# Fitting an antibody Fv to Bsph_1225

The target was the UPF0738 protein Bsph_1225 from Lysinibacillus sphaericus: MRKIYTIETSNFEQDQLHFSLNDNEVNLQLKPAGQLIADSDDFAFIYLLDAGEDYHYLRFPPSSWENLVHILQKKKDPILRINDEAIELINFYDELEMLVYNIEGNYNYGAEFVQTVEQHFKAILAE

The starting binder was an antibody Fv: VH: QVQLVQSGAEVKKPGASVKVSCKASGYTFASHLMHWVRQAPGQGLEWMGWILAALGIKNYAQKVQGRVTMTADTSTSTAYMDLRSLRSDDTAVYYCARESLRWGLDVWGQGTTVTVSS VL: DIVMTQTPLSLSVTPGQPASISCKSSQSLLRSSGNYYFYWYLQKPGQPPQLLIYEVSNRFSGVPDRFSGSGSGTDFTLKISRVEAEDVGIYYCMQSSYSPPTFGQGTKVEIK

Here is the predicted structure of the unmutated complex.
Amino acid sequence: MRKIYTIETSNFEQDQLHFSLNDNEVNLQLKPAGQLIADSDDFAFIYLLDAGEDYHYLRFPPSSWENLVHILQKKKDPILRINDEAIELINFYDELEMLVYNIEGNYNYGAEFVQTVEQHFKAILAE
Amino acid sequence: QVQLVQSGAEVKKPGASVKVSCKASGYTFASHLMHWVRQAPGQGLEWMGWILAALGIKNYAQKVQGRVTMTADTSTSTAYMDLRSLRSDDTAVYYCARESLRWGLDVWGQGTTVTVSS
Amino acid sequence: DIVMTQTPLSLSVTPGQPASISCKSSQSLLRSSGNYYFYWYLQKPGQPPQLLIYEVSNRFSGVPDRFSGSGSGTDFTLKISRVEAEDVGIYYCMQSSYSPPTFGQGTKVEIK
Repeated sequence: MRKIYTIETSNFEQDQLHFSLNDNEVNLQLKPAGQLIADSDDFAFIYLLDAGEDYHYLRFPPSSWENLVHILQKKKDPILRINDEAIELINFYDELEMLVYNIEGNYNYGAEFVQTVEQHFKAILAE
Repeated sequence: QVQLVQSGAEVKKPGASVKVSCKASGYTFASHLMHWVRQAPGQGLEWMGWILAALGIKNYAQKVQGRVTMTADTSTSTAYMDLRSLRSDDTAVYYCARESLRWGLDVWGQGTTVTVSS
Repeated sequence: DIVMTQTPLSLSVTPGQPASISCKSSQSLLRSSGNYYFYWYLQKPGQPPQLLIYEVSNRFSGVPDRFSGSGSGTDFTLKISRVEAEDVGIYYCMQSSYSPPTFGQGTKVEIK
């Protein structure tokens, strides 16, 4: 079963961000787990999806981080559209906010990752 | 039943390294964060970091950053914590603990005593 | 780092009597979601810590109903309505609302 889904672009609709994903091999009902973690080695944010007996992962590389800035600005959880389903990614905004501020100036994450996050999220961090 | 079984006690000299193992059973090892927490003699609990085995993602406490490496072997469901350049103040009992998304650190290993002395 | 301060650090209790342990954080543990990631652990003599209370007030599986947790903001309390001999040990609060996770210094509970 596929476990990692990379998100690169999205649509913004009615003050809420929508990520789209089509995967003909996905026949499991995926539920939002409400947890976001930082992958400092591969420069990504990872959101966990509950697939029943295991977790699947939404990967948000730097090409998607402009959309993540919009999430923090609008203060609304995004929607994942997968096949014909729409799933609100609960707790996403809260988790992302915590991570971005925790990474700021925190070189435990590695200098290059920290600098990259600070640059992409500078509109948030300047406030 | 969910269990975490750790490797045995270690006696080391300053400057050496120690690698503690934590073998998991009874759950999907790769999908849960595994934390490492230590407790110096007569002292409280100190968080050291976590690893997510499925993706190899790690987060280390600042105090041990640069001296610790956390790894996992999903084929054996075993997590490892390697602590280098040991000092006498690294003497402690080292615990692994599984994180459940709902319940936090809900299952702990039995602990591994590491003694660092000349 | 968020400092977690427990009071008292030591407590001697007559069996059957109540006990109360306070934990104060150096800043609010409330997340924007409205959640608190705050926990209580018991470490019995010679044993690893075991989870008692998750998310402020919820008893973990198998924990007797004489244990209860409460609190908000920076102030949290664990209560034991009737202390029993098996409750002896060191109680730790812990937060994971913000990185890094941090523990209180512990409260040792003994029987008189």

The site had two main parts. The heavy chain lay over target strands carrying I4, I37, I46, Y55 and Y57, while the light chain met an acidic target helix carrying D94, E95, E97 and M98. Residues are numbered sequentially along each chain, not by an antibody scheme.

Each mutant was built on the best design so far, called the template, and compared with it. All structures and outcomes were computed, and none was checked by experiment.

## The first loop of each chain

Mutant 1 combined heavy-chain S to D at position 31 with light-chain S to T at position 32, and the predicted call was reduced binding. In CDR-H1, the serine had hydrogen-bonded to target D54. The aspartate bonded to target Y57 and the Y55 backbone, but put a negative charge beside D54. In CDR-L1, the threonine exchanged a hydrogen bond to target E97 for one to D94. Charge repulsion may have contributed, though neither mutation was tested alone. Both were discarded.

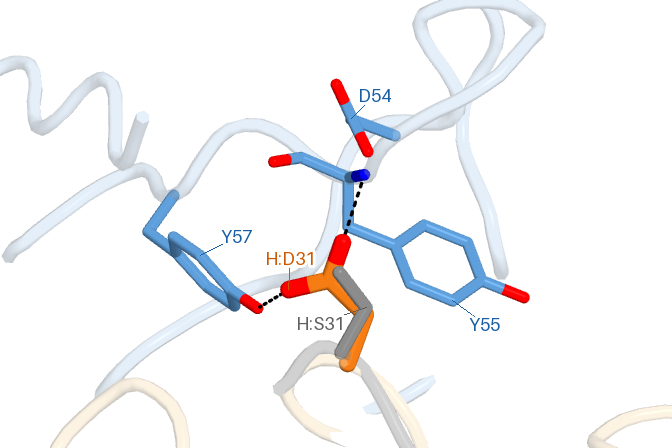
Heavy-chain S to D at position 31, with the old side chain in gray, the new one in orange and target D54, Y55 and Y57 in blue. These views use one predicted model apiece and draw its polar contacts as dashes; the text counts only contacts that most of the models share.

Mutant 2 carried heavy-chain S to F at position 31 and I to W at position 57, with light-chain R to Y at position 31. The computed verdict was greatly reduced binding. The isoleucine had rested against target I37 and D39, and the arginine had formed salt bridges with target D94 and E95. No reliable pose emerged, so the cost of added bulk could not be separated from that of lost charge. The template stood.

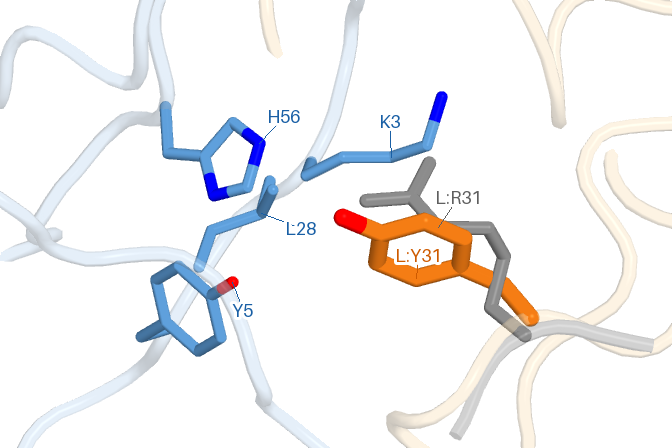
Light-chain R to Y at position 31, with the old binder laid onto the new pose and target K3, Y5, L28 and H56 drawn.

## CDR-L3 and the helical surface

Mutant 3 examined heavy-chain A to P at position 30 with light-chain S to L at position 99. Predicted binding was greatly enhanced, and this became the template. The CDR-L3 serine had only grazed target M98 and N102. The leucine packed against target N108 and Y109, while its backbone hydrogen-bonded to N102 and N106. A larger nonpolar side chain plausibly seated the loop better. Heavy-chain position 30 made no steady contact before or after, but proline could also have helped by stiffening CDR-H1.

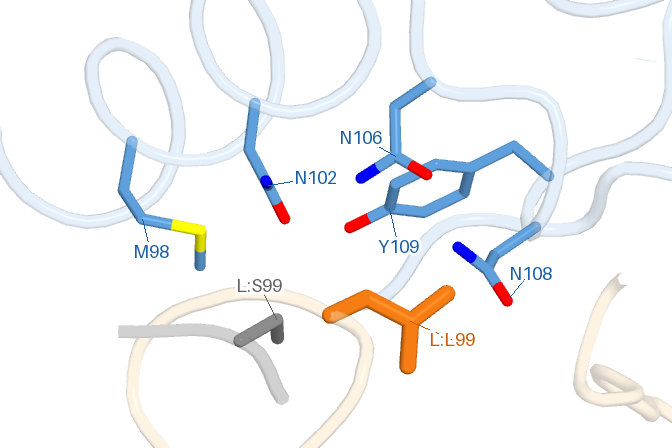
Light-chain S to L at position 99, with target M98, N102, N106, N108 and Y109.

## The polar contacts of CDR-H1 and CDR-L1

Mutant 4 joined heavy-chain S to D at position 31 with light-chain S to T at position 32 and S to N at position 33. Per the model, these probably left affinity about the same. The aspartate formed a salt bridge with target R2, though it remained near D54, and the threonine touched target Y93. The asparagine kept the serine's bonds to target D94 and also reached N91. Losses elsewhere, including the light-chain L99 backbone bond to target N106, may have offset these gains. The mutant was not adopted.

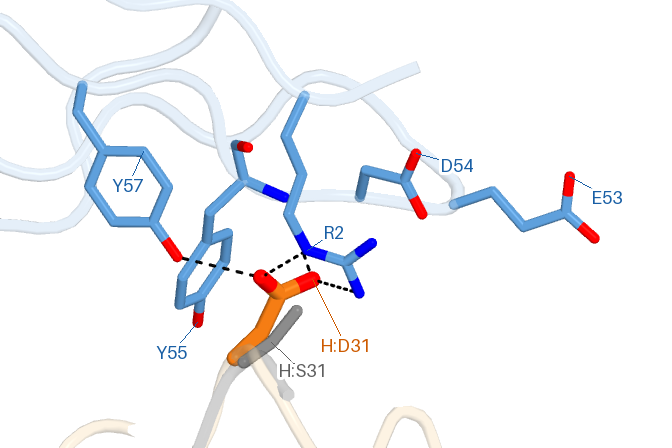
Heavy-chain S to D at position 31, with target R2, E53, D54, Y55 and Y57.

In mutant 5, after only heavy-chain S to D at position 31 and light-chain S to T at position 32, predicted affinity was reduced. The aspartate again met both target R2 and D54, the threonine gave up the bond to target E97, and light-chain R31 lost its salt bridge to target E95. The template was kept. Since mutant 4 differed only by light-chain N33, that longer amide side chain appeared helpful in this setting.

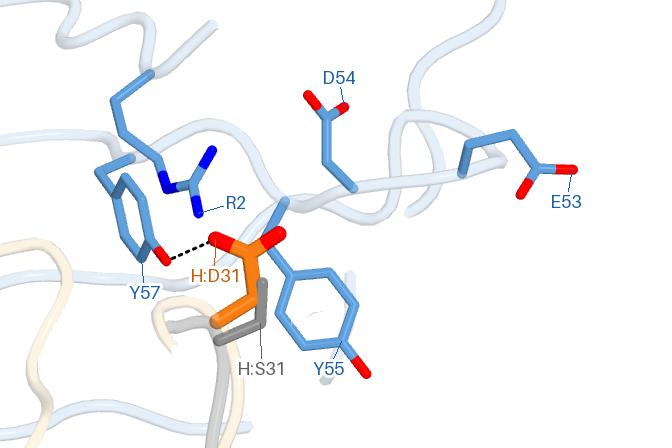
Heavy-chain S to D at position 31, beside target R2, E53, D54, Y55 and Y57.

Mutant 6 had heavy-chain S to D at position 31, with light-chain S to T at position 32, S to N at position 33 and V to E at position 56. Its modelled binding was stronger than the template's, and all four mutations were carried forward. The aspartate paired with target R2 without a close like-charge approach to D54, the threonine retained the bond to target E97, and the asparagine bridged target N91 and D94. Only light-chain E56, in CDR-L2, distinguished this design from mutant 4. It made no steady target contact, so direct contacts did not explain its benefit.

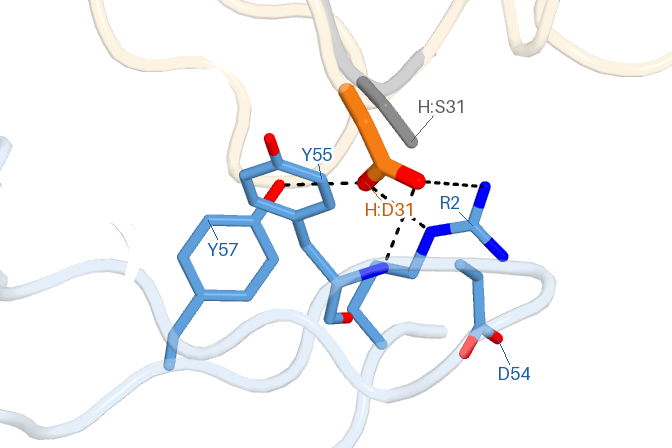
Heavy-chain S to D at position 31, with target R2, D54, Y55 and Y57.

## The strand face and the surrounding loops

Mutant 7 paired heavy-chain L to Y at position 55 with light-chain P to G at position 100. The prediction was a large loss of binding. The CDR-H2 leucine had lain against target I4 and Y57, and the CDR-L3 proline against target N108. Tyrosine may have fitted poorly, or glycine may have loosened its loop, but the pose was too uncertain to tell. Neither was kept.

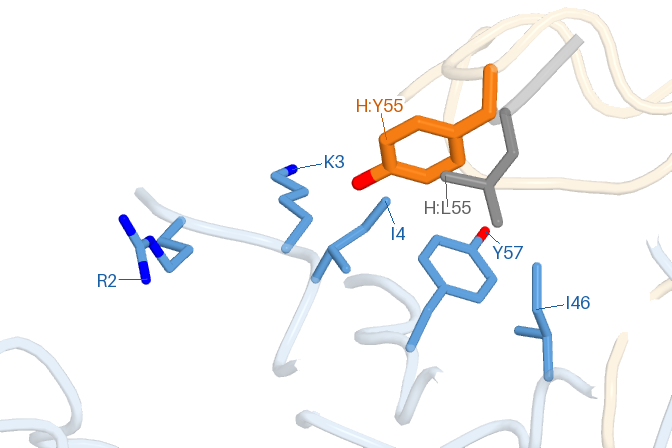
Heavy-chain L to Y at position 55, with target R2, K3, I4, I46 and Y57.

For mutant 8, with heavy-chain L to M at position 33 and S to K at position 100 plus light-chain F to L at position 38, the computed verdict was essentially unchanged binding. The CDR-H1 methionine reached target I37, whereas leucine had only brushed Q35. The other two positions had no steady target contact before or after. The extra packing brought no net gain, and the template stood.

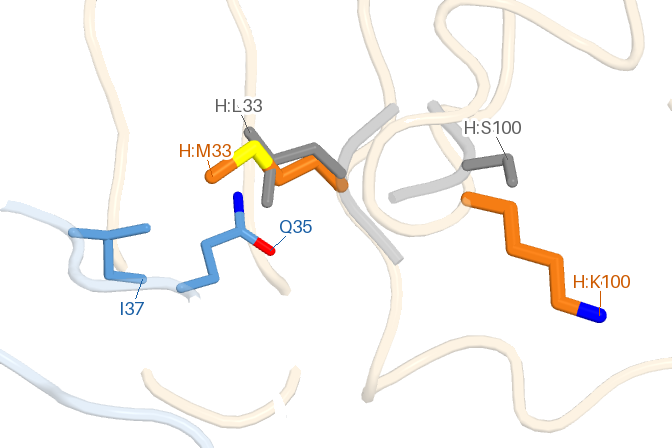
Heavy-chain L to M at position 33 and S to K at position 100, with target Q35 and I37.

Mutant 9 examined two light-chain reversions, N to S at position 33 and L to S at position 99. Predicted binding was sharply diminished. Light-chain S33 lost the hydrogen bonds to target N91 and D94. Light-chain S99 touched target M98, but gave up the packing on Y109 and the backbone bonds to N102 and N106. Two light-chain anchors seemed to have loosened together, and the mutant was dropped.

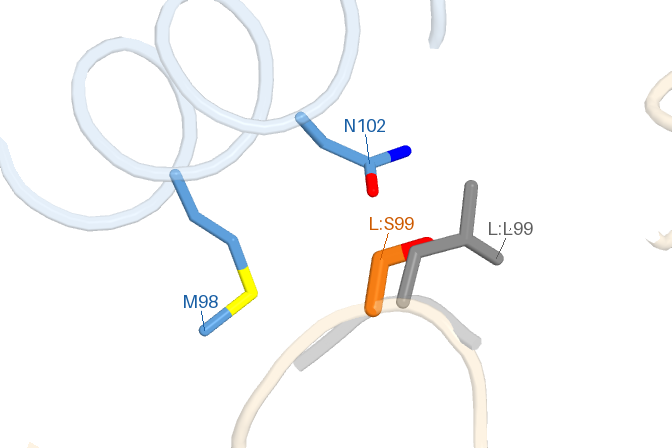
Light-chain L to S at position 99, with the old binder laid onto the new pose and target M98 and N102 drawn.

Mutant 10 carried heavy-chain L to M at position 33 and light-chain F to L at position 38. Per the model, the pair probably lowered affinity, and it was discarded. Methionine again packed against target I37, and light-chain L38 again made no steady contact. The only difference from mutant 8 was the absence of heavy-chain K100, which suggested that this lysine helped, perhaps through longer-range attraction to the acidic target.

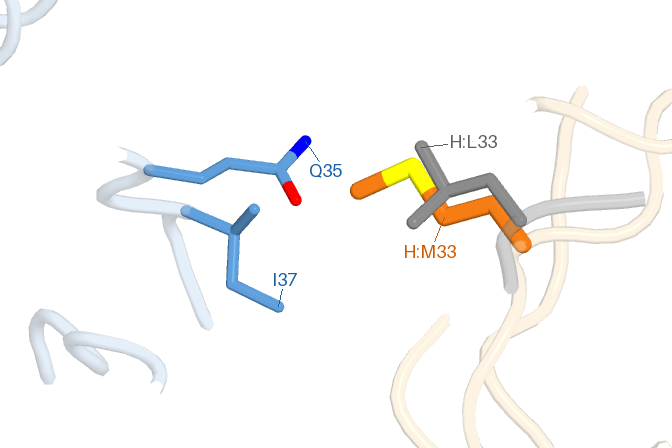
Heavy-chain L to M at position 33, with target Q35 and I37.

In mutant 11, after heavy-chain L to I at position 55 and light-chain T to Y at position 32, expected affinity was reduced. The isoleucine still met target I4 and Y57 and added I46. The tyrosine kept a hydrogen bond to target E97, but the backbone bond to D94 disappeared. That loss or the isoleucine's different branching could have been responsible. The template was retained.

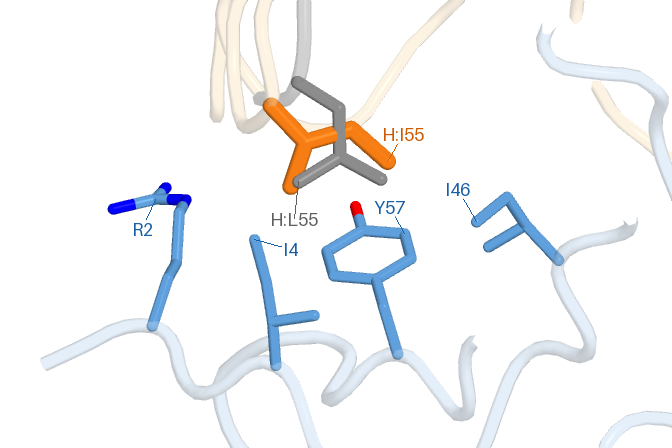
Heavy-chain L to I at position 55, with target R2, I4, I46 and Y57.

## CDR-H3 and the flanking contacts

Mutant 12 had heavy-chain S to K at position 100 and G to L at position 104, with light-chain F to L at position 38. Its predicted binding was stronger than that of the template, which it replaced. None of the old residues had steadily contacted the target, and of the new ones only the lysine grazed target Y55. Elsewhere, heavy-chain W50 and I57 gained packing against target I37. The benefit was probably indirect, perhaps a reshaping of CDR-H3, and could not be assigned to one mutation.

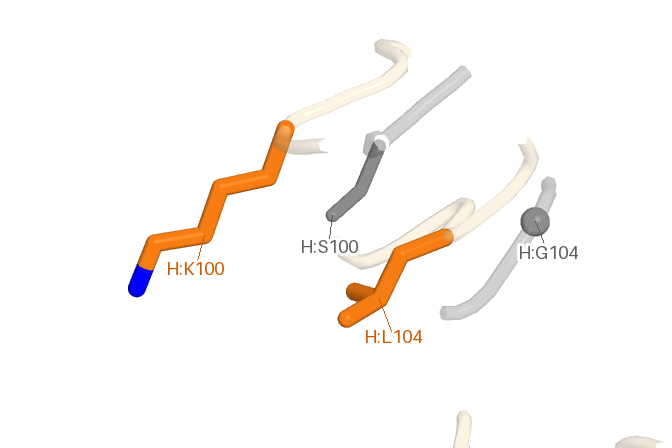
Heavy-chain S to K at position 100 and G to L at position 104, with no target residue close enough to be drawn.

Mutant 13 combined heavy-chain P to N at position 30 with light-chain L to S at position 99, and the predicted call was much weaker binding. Heavy-chain position 30 hardly met the target in either form. The serine still touched target N102, but lost the leucine's backbone bond to it and the packing on M98. Together with mutant 9, this pointed toward a need for bulk at light-chain position 99. Neither mutation was kept.

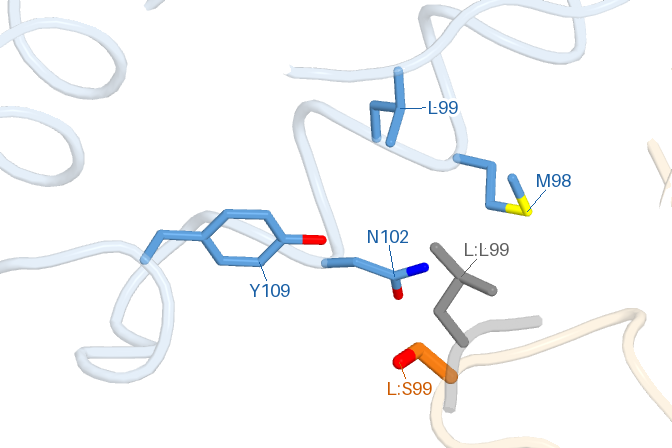
Light-chain L to S at position 99, with target M98, L99, N102 and Y109.

Mutant 14 carried heavy-chain D to S at position 31, with light-chain R to L at position 31, N to S at position 33 and L to S at position 99. The computed verdict was greatly reduced binding. Removing the aspartate cost the salt bridge to target R2, and removing the arginine cost those to target D94 and E97. Light-chain S33 bonded to target D94 instead of N91, while light-chain S99 still met target M98 and N102. Lost charge pairing was a plausible contributor, and the template stood.

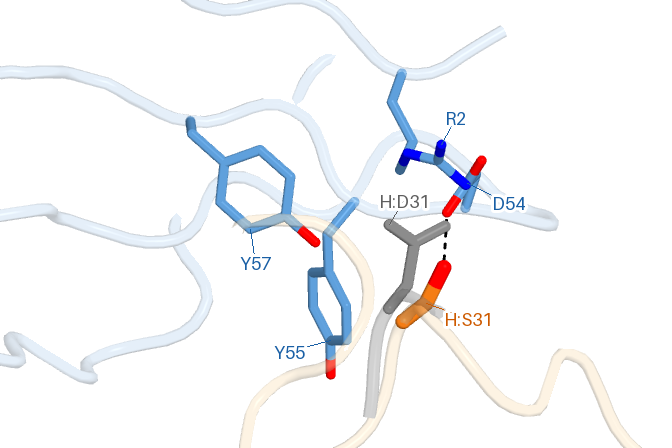
Heavy-chain D to S at position 31, with target R2, D54, Y55 and Y57.

Mutant 15 examined four heavy-chain mutations: D to W at position 31, W to A at position 50, N to F at position 59 and R to Y at position 102. Modelled binding was greatly diminished. In the template, the aspartate and arginine had paired with target R2 and E95, the tryptophan had covered target I37, and the asparagine had bonded to target Y109. The mutant could not be placed with confidence, leaving the cause unresolved, and it was discarded.

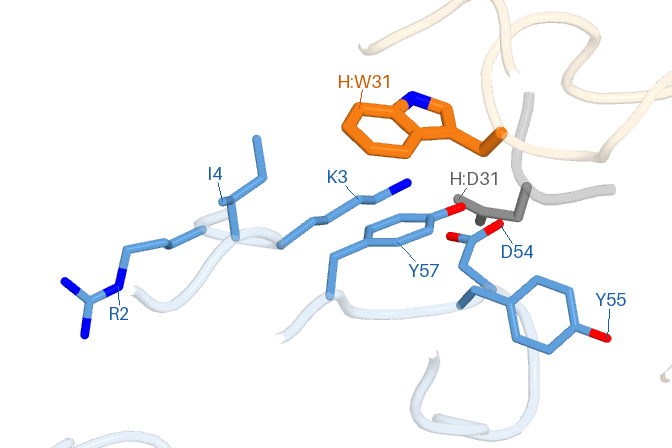
Heavy-chain D to W at position 31, with target R2, K3, I4, D54, Y55 and Y57.

Mutant 16 paired heavy-chain R to Y at position 102 with light-chain T to N at position 32. Per the model, these probably did not alter affinity appreciably. The CDR-H3 tyrosine preserved the packing against target Q35 and E95, replacing the salt bridge with a hydrogen bond. The asparagine kept the threonine's bonds to target D94 and added one to E97. Both seemed adequate polar substitutes, but neither was adopted.

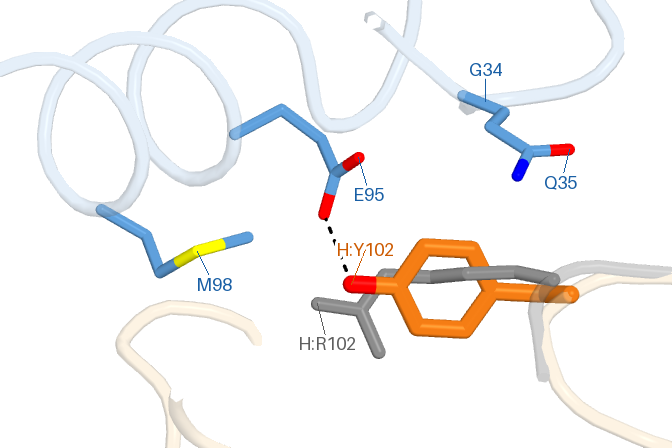
Heavy-chain R to Y at position 102, with target G34, Q35, E95 and M98.

## CDR-H1, CDR-H2 and the light-chain loops

In mutant 17, after heavy-chain T to H at position 28 and N to I at position 59 plus light-chain N to R at position 33, predicted affinity was about unchanged. The histidine traded a bond to the target E53 backbone for packing on D54, and the isoleucine rested on target Y109 instead of bonding to it. The arginine lost the bond to target N91 but formed a salt bridge with E95. Gains and losses apparently balanced, and the template stayed.

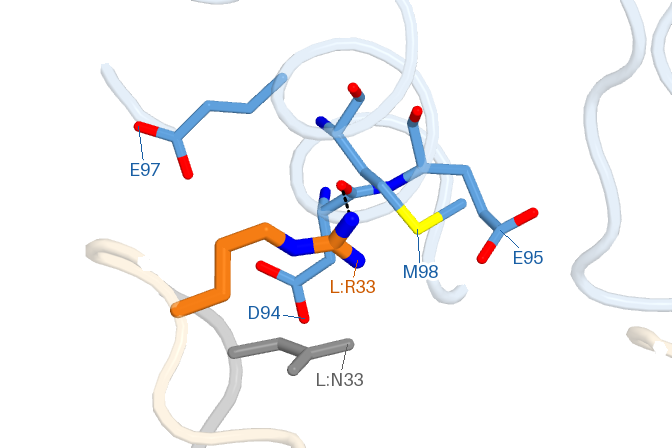
Light-chain N to R at position 33, with the old binder laid onto the new pose and target D94, E95, E97 and M98 drawn.

Mutant 18 had heavy-chain D to Y at position 31, L to V at position 52 and N to F at position 59, with light-chain L to Y at position 99. Its computed binding was on par with the template's. Heavy-chain Y31 lost the salt bridge to target R2 but bonded to K3 and packed against K3, D54 and Y57. The valine, like the leucine, only skimmed target I37 and Y57, while the phenylalanine lay against target N108 and Y109. Light-chain Y99 kept the packing on target M98 and N102. Aromatic residues thus seemed tolerable in this combination, though it was not carried forward.

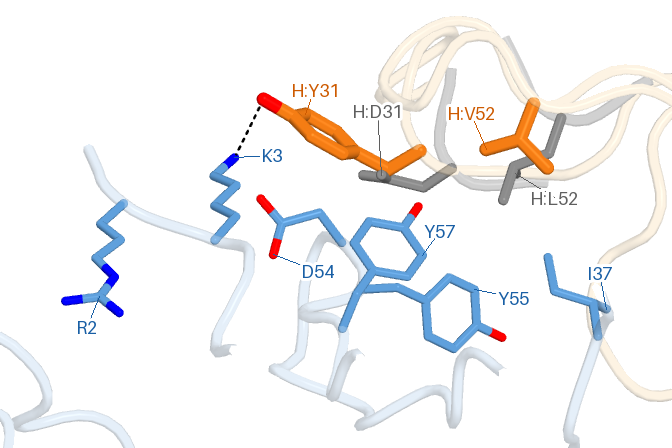
Heavy-chain D to Y at position 31 and L to V at position 52, with target R2, K3, I37, D54, Y55 and Y57.

## The whole interface

The best design was mutant 12, predicted to bind far better than the starting Fv: VH: QVQLVQSGAEVKKPGASVKVSCKASGYTFPDHLMHWVRQAPGQGLEWMGWILAALGIKNYAQKVQGRVTMTADTSTSTAYMDLRSLRSDDTAVYYCAREKLRWLLDVWGQGTTVTVSS VL: DIVMTQTPLSLSVTPGQPASISCKSSQSLLRTNGNYYLYWYLQKPGQPPQLLIYEESNRFSGVPDRFSGSGSGTDFTLKISRVEAEDVGIYYCMQSSYLPPTFGQGTKVEIK

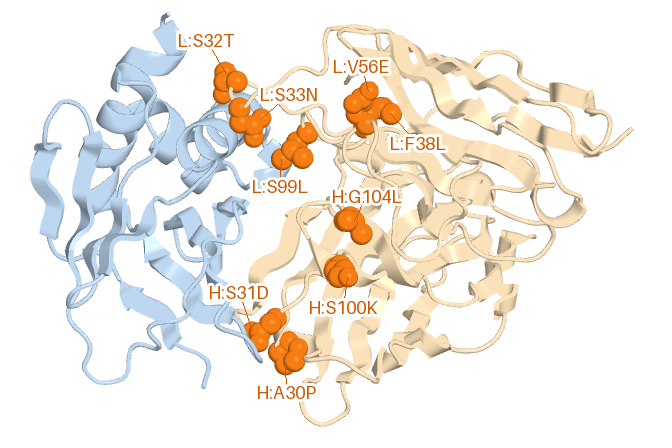
The final complex, with the target in pale blue, the binder in pale orange and the side chains that differ from the start as orange spheres.

This design had acquired heavy-chain P30, D31, K100 and L104 and light-chain T32, N33, L38, E56 and L99, and its interface was modelled with confidence.

On the helical surface, the predictions favored a sizeable hydrophobic side chain at light-chain position 99, against target M98 and N102; leucine served, and tyrosine was tolerated. Around target D94 they favored positive charge and hydrogen-bonding groups, supplied by light-chain R31 and N33. On the strands, the favored design covered target I4, I37, I46 and Y57 with nonpolar heavy-chain W50, L55 and I57. Heavy-chain D31 paired with target R2, but sat near D54 and depended on its context. Light-chain E56 and heavy-chain K100 appeared useful despite little or no direct contact.

The predictions disfavored every mutant that restored serine at light-chain position 99, removed the charge of light-chain R31, or replaced heavy-chain W50 or L55. Those mutations always came with others, so they marked risks to avoid rather than proven individual costs.